The target was a ketosteroid isomerase-like protein from Roseibium, or possibly one domain of it. Its binding site was a largely hydrophobic face of β-strands, bordered by loops and charged side chains. The binder was a 68-residue miniprotein that laid two helices across this face. All structures and outcomes described here were computational predictions, not measurements.

Target sequence: MEAIDELSEVREVMNTWLAAFETHDLDALMRVYHAECVYANAQSPLMQGVSEIRPWFATAFEMLDGSMMFQEEGHVITGEIAILYGKYCLKKSKGPAGTDDAGRVALVMKKDPNGAWRIVFDMDNTPPDAAPADFNKSEI

Starting binder sequence: MSYDLSEEELDEEFNEQLAERLEKLSELFDDFDDNKISKEEYKKGIQELAREFWELMEYFWKERAKRR

The predicted pose of the binder on its target:
Amino acid sequence: MEAIDELSEVREVMNTWLAAFETHDLDALMRVYHAECVYANAQSPLMQGVSEIRPWFATAFEMLDGSMMFQEEGHVITGEIAILYGKYCLKKSKGPAGTDDAGRVALVMKKDPNGAWRIVFDMDNTPPDAAPADFNKSEI
Amino acid sequence: MSYDLSEEELDEEFNEQLAERLEKLSELFDDFDDNKISKEEYKKGIQELAREFWELMEYFWKERAKRR
Repeated sequence: MEAIDELSEVREVMNTWLAAFETHDLDALMRVYHAECVYANAQSPLMQGVSEIRPWFATAFEMLDGSMMFQEEGHVITGEIAILYGKYCLKKSKGPAGTDDAGRVALVMKKDPNGAWRIVFDMDNTPPDAAPADFNKSEI
Repeated sequence: MSYDLSEEELDEEFNEQLAERLEKLSELFDDFDDNKISKEEYKKGIQELAREFWELMEYFWKERAKRR
């Protein structure tokens, strides 16, 4: 019973993130992050703190409209820290057809003293083995 | 041959290496939150850990792809 309850809490952080992104709810999205979180993207300089991450997502919401999807490939939970990792795909509703973004993401989360899990480290890249087609397996 | 590792054995190795880096990250975060290190020291440590996580993820995704 022990690891399953914590895993459900960690997965709920991802679910909350996805829901906030879908609705462009920037305040809800930022509440999933720790104030001193770090965001690492292969194509960009490291961003530190909600103060740097918030404007980045605000710009993304103005430029993009779509659904973020996540396929969990694994997790590690040890003590009050966890990582959840897998593939992502942004299914865009704006822009030319076939411009969906796909890649790999890892979210590191730390349980704070009140029992809430928050993202302290968010990293993504676009390795060649992750593509939007990986998310087109659901069919008719 | 190195390709003889089962998917389960590969995942176990990956998870062990992730756990080591998670411990380092947890210590770095706690030290910064407790004012034991400067913001500059924290940023440098985070950059180094980010590179380590990236290299680890790319290595294991490549190794998993070989098992297909």

The first step combined S26D in the binder's first helix with W54Q in its second. Ser26 had grazed the target's Ile81 and Lys110, while Trp54 had packed against Ala42, Met123, Asp124 and Asn125. The variant was predicted to perform better than the start and became the working design. Asp26 rested on Ile81 and formed a salt bridge with Lys110, which binder Asp30 relinquished. Gln54 only brushed the target, so the tryptophan's packing appeared dispensable, although neither swap could be credited alone.

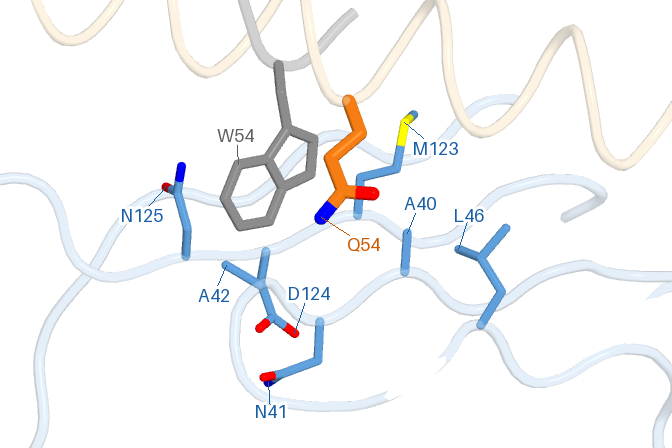
W54Q near target Ala42, Met123, Asp124 and Asn125, with the old side chain gray, the new one orange and target residues blue. Throughout, dashed lines are the polar contacts of just the one model drawn; the discussion ignores those that don't recur across predictions.

Next came K43M and A50H in the second helix. Lys43 had barely reached the target's Glu36 and Gln48, and Ala50 had touched Phe121. Predicted binding improved greatly, and both swaps joined the working design. Met43 lay against Val38, Leu46 and Gln48, His50 spanned Ala40, Leu46, Phe121 and Met123, and Asp30 regained its salt bridge. Together the new side chains probably covered hydrophobic surface that had been underused.

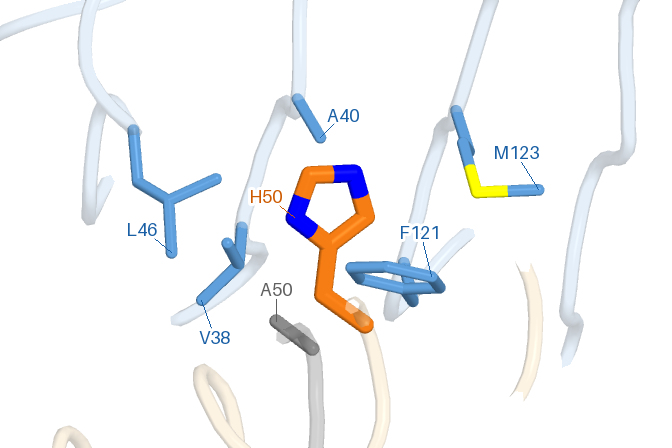
A50H beside target Val38, Ala40, Leu46, Phe121 and Met123.

E23D and L25F altered the first helix, where Glu23 had hydrogen-bonded to the target's Thr78 and Leu25 had packed on Ile81, Val108 and Phe121. Expected affinity was essentially unaltered, and the working design stood. The shorter Asp23 lost the hydrogen bond, while Phe25 extended to Val120. Either both changes mattered little or they offset each other.

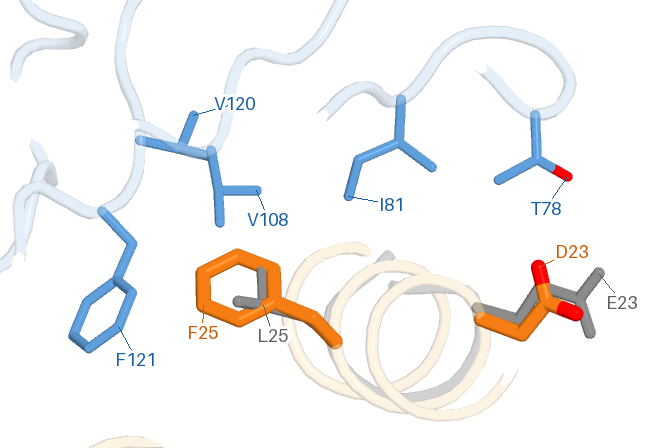
L25F and E23D near target Thr78, Ile81, Val108, Val120 and Phe121.

D26W and Q47L replaced the binder aspartate that met Ile81 and Lys110, and the glutamine that lay on the target's Leu46. The modelled interface became much weaker, and the pair was dropped. Trp26 touched the same residues but could form no salt bridge. Leu47 kept its contact, while binder Met43 lost Val38. Removing the charge beside Lys110 was a plausible cause, though Leu47 may have contributed.

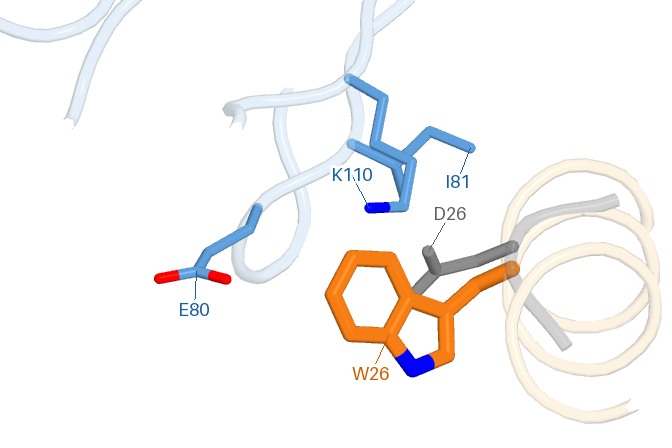
D26W beside target Glu80, Ile81 and Lys110.

The following step paired L22F with F29L. Binder Leu22 had nestled among Val76, Thr78, Ile81, Ala82, Ile83 and Val108, and Phe29 had lain against His34, Lys110 and Val120. This form was predicted to perform far worse than the working design and was discarded. Phe22 lost Val76, Thr78 and Ala82, and Leu29 retained only Val120. The ring may have been too bulky at position 22, and the leucine too small at 29.

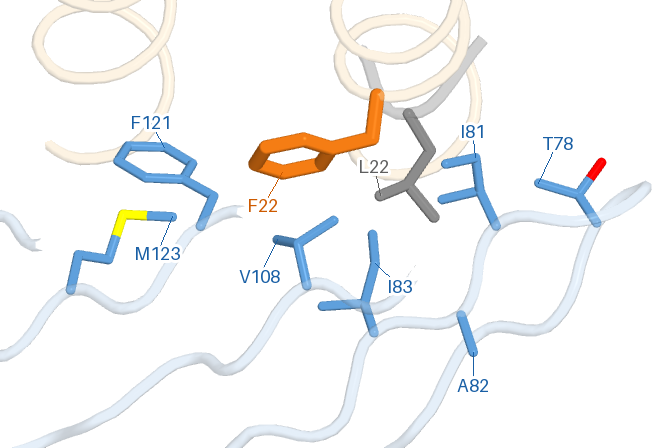
L22F among target Thr78, Ile81, Ala82, Ile83 and Val108.

E23S and F29G removed the binder's hydrogen-bond partner for Thr78 and its ring against His34, Lys110 and Val120. The computed complex appeared less stable, so neither was kept. Neither new residue held a steady contact. Since the Thr78 bond had been lost before without evident cost, the missing ring was the likelier cause, perhaps compounded by glycine's poor helix propensity.

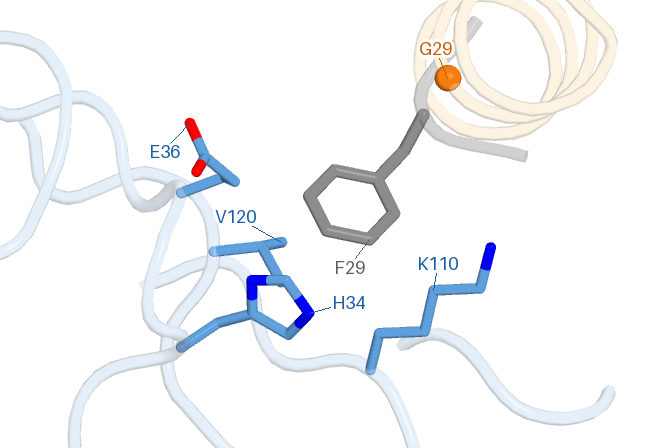
F29G near target His34, Glu36, Lys110 and Val120.

L25I and K39L changed the binder leucine on Ile81, Val108 and Phe121, and a second-helix lysine that hydrogen-bonded to the target's Gln48. The variant was predicted to perform on par with the working design, which was retained. Ile25 kept the same partners, and Leu39 touched Gln48 without the bond. Position 25 seemed tolerant of different hydrophobic shapes.

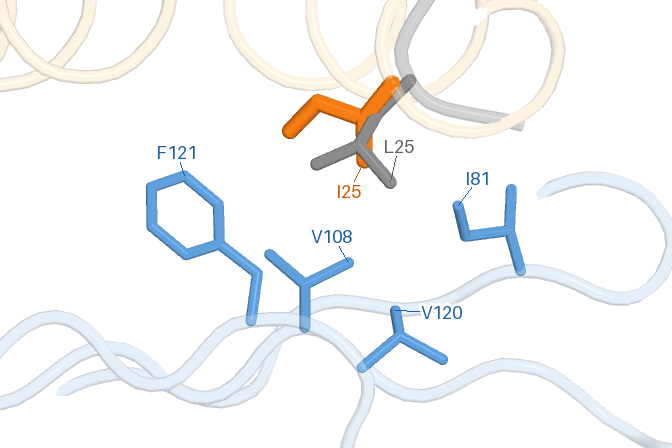
L25I against target Ile81, Val108, Val120 and Phe121.

K39S and W61D again replaced the lysine at Gln48, along with a binder tryptophan that had packed on Arg104 and Pro127. Predicted binding was about the same, and the swaps were not adopted. Ser39 preserved a hydrogen bond to Gln48. Asp61 formed a salt bridge with Arg104 but sat near the target's Asp129, so repulsion may have cancelled the attraction.

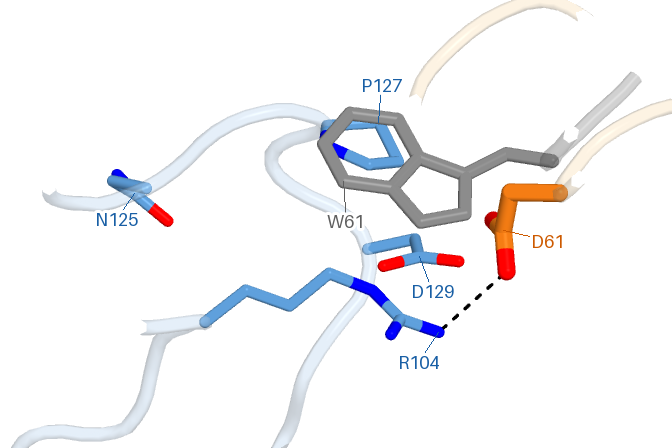
W61D near target Arg104, Asn125, Pro127 and Asp129.

M43W and W61E exchanged the binder methionine on Val38, Leu46 and Gln48, and the tryptophan on Arg104 and Pro127. Expected affinity hardly moved, leaving the working design in place. Trp43 covered the same residues as methionine, suggesting room for bulk there. Glu61, like aspartate, paired with Arg104 at the price of approaching Asp129.

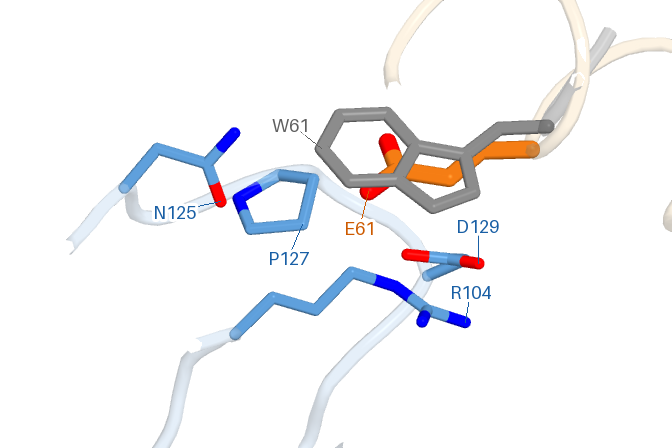
W61E near target Arg104, Asn125, Pro127 and Asp129.

E23R and L25K put positive charges where the binder had bonded to Thr78 and packed on Ile81, Val108 and Phe121. The interface was predicted to become far weaker, and the pair was rejected. The variant could not be placed reliably on the target, so its contacts were unknown. Burying lysine against hydrophobic side chains would be costly, but an effect of Arg23 could not be excluded.

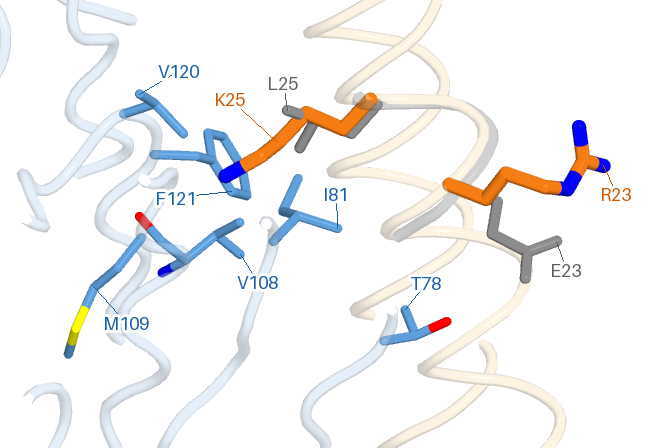
L25K and E23R laid onto the working design's pose, near target Thr78, Ile81, Val108 and Phe121.

E23A and L25F revisited the same binder positions, with their bond to Thr78 and packing around Val108. This form performed on a par with the working design in the prediction and was not carried forward. Ala23 made no lasting contact, and Phe25 again added Val120. The Thr78 hydrogen bond once more looked optional.

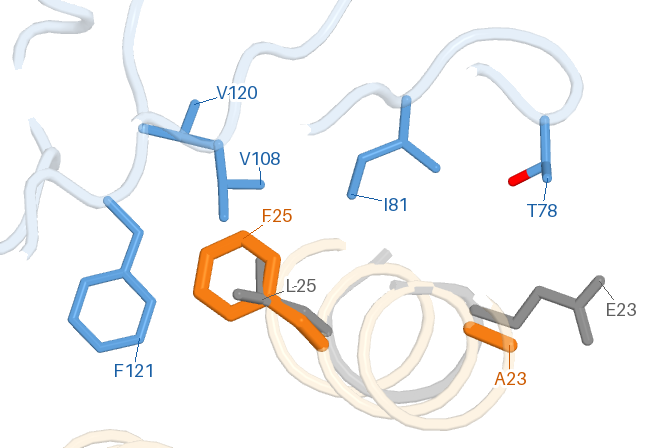
L25F and E23A near target Thr78, Ile81, Val108, Val120 and Phe121.

L22F was then combined with Q47E, changing the binder leucine seated between Val76 and Val108 and the glutamine on Leu46. The modelled complex appeared much less stable, and both were set aside. Phe22 kept its partners except Thr78, but binder Leu18 lost Val76 and Leu25 lost Ile81, as though the ring had nudged the helix away. Glu47 still touched Leu46, and placing a charge there may also have hurt.

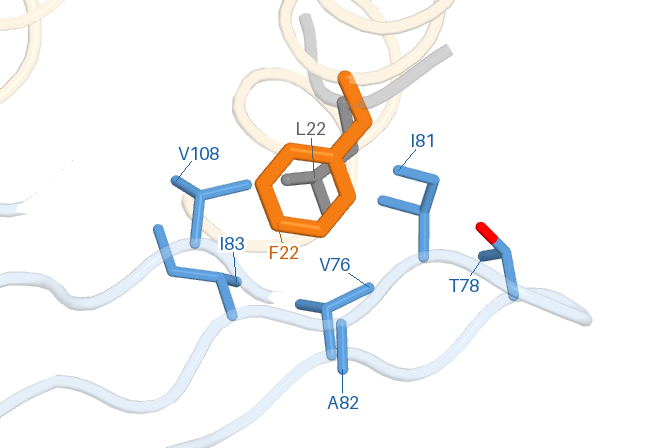
L22F among target Val76, Thr78, Ile81, Ala82, Ile83 and Val108.

M43K and H50S replaced the binder residues covering Val38, Leu46 and Gln48, and Ala40, Leu46, Phe121 and Met123, respectively. The variant was predicted to perform far worse, and the working design was kept. Lys43 met only Gln48, making a hydrogen bond involving the backbone, and Ser50 met only Phe121. This near reversal of the second step supported the joint value of covering that patch.

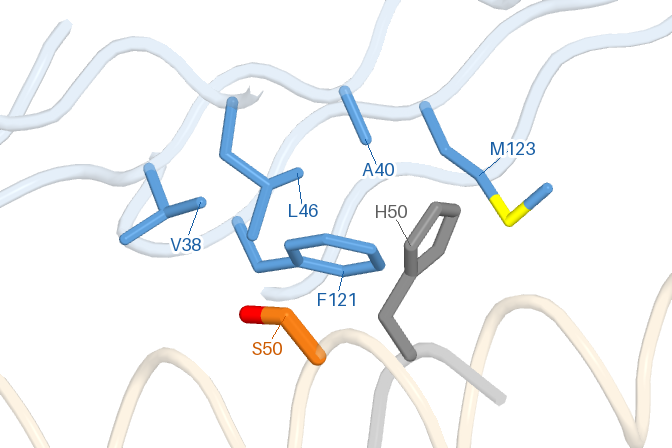
H50S beside target Val38, Ala40, Leu46, Phe121 and Met123.

A19Y and L22I changed a first-helix alanine that skimmed the target's Val76 and Thr78, and the leucine in the adjoining hollow. Computed binding was roughly unchanged, so neither was taken up. Tyr19 packed on Val76 and Thr78 without evident benefit. Ile22 kept all of leucine's partners, consistent with a hollow suited to an aliphatic side chain of that size.

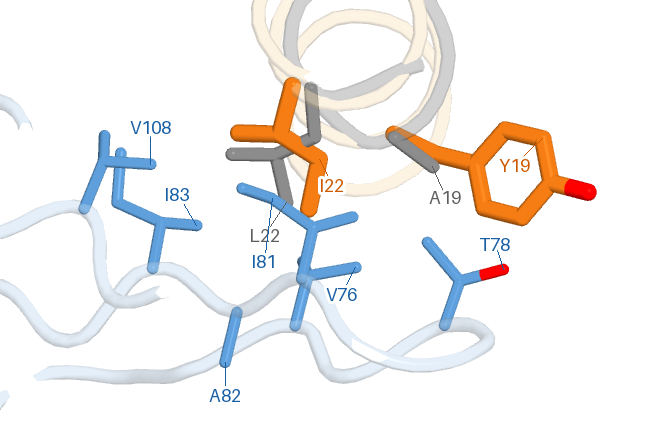
L22I and A19Y near target Val76, Thr78, Ile81, Ala82, Ile83 and Val108.

L18Y and M43P replaced the binder leucine on Val76, Ile83 and Tyr85, and the methionine on Val38, Leu46 and Gln48. Expected affinity was severely compromised, and the pair was abandoned. Tyr18 lost Val76, and Pro43 held only Gln48. Proline may also have distorted the second helix, whose Ile46 lost the target's Phe121, but the swaps' effects could not be separated.

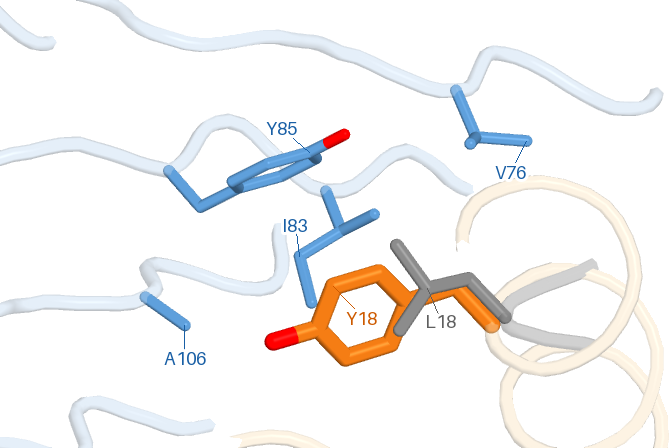
L18Y near target Val76, Ile83, Tyr85 and Ala106.

Q17E and W61F changed a first-helix glutamine with no steady target contact and the tryptophan on Arg104 and Pro127. The modelled interface became stronger, and both swaps entered the working design. Phe61 packed on Glu73, Tyr85 and Arg104, while binder Phe53 gained Ile83 and Met57 gained Tyr85. The smaller ring probably let the helix settle onto the strands. Glu17 remained out of contact, though an indirect contribution was possible.

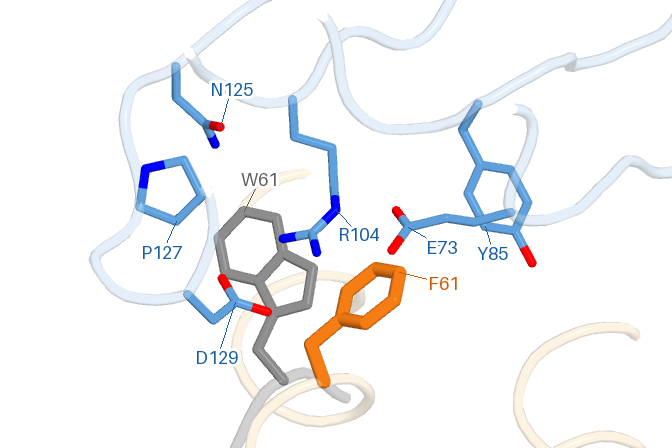
W61F near target Glu73, Tyr85, Arg104 and Pro127.

That design, carrying Q17E, S26D, K43M, A50H, W54Q and W61F, was the best overall. It had a confidently modelled interface and was predicted to bind far better than the start.

Final binder sequence: MSYDLSEEELDEEFNEELAERLEKLDELFDDFDDNKISKEEYMKGIQELHREFQELMEYFFKERAKRR

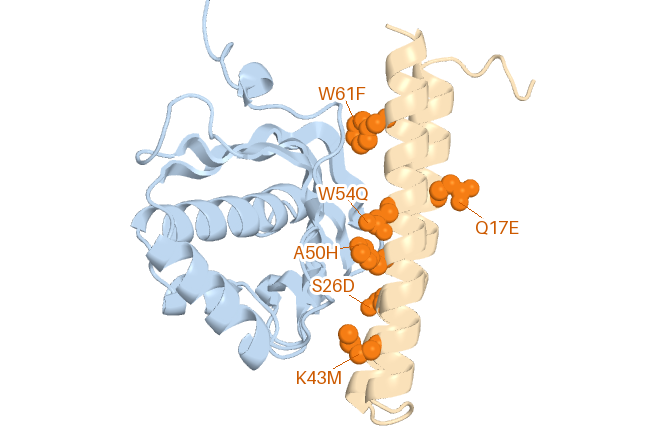
The final complex, with the target pale blue, the binder pale orange and side chains differing from the start shown as orange spheres.

For this target, the predictions favored close hydrophobic coverage of the strands. On the binder's first helix, that meant leucine at 18, leucine or isoleucine at 22, a hydrophobic residue at 25 and phenylalanine at 29, with Asp26 and Asp30 facing the target's Lys110. On the second, it meant methionine or tryptophan at 43 over Val38 and Leu46, histidine at 50 and phenylalanine at 53 over Phe121 and Met123, and phenylalanine at 61 beside Tyr85 and Arg104. The hydrogen bonds from positions 23 and 39 appeared optional, and acids at 61 brought no evident gain.

Because swaps came in pairs, the warnings were less certain individually. The predictions disfavored designs with aromatic rings at 18, 22 or 26, positive charges at 23 and 25, smaller residues at 29 or 50, lysine or proline at 43, and leucine or glutamate in place of Gln47.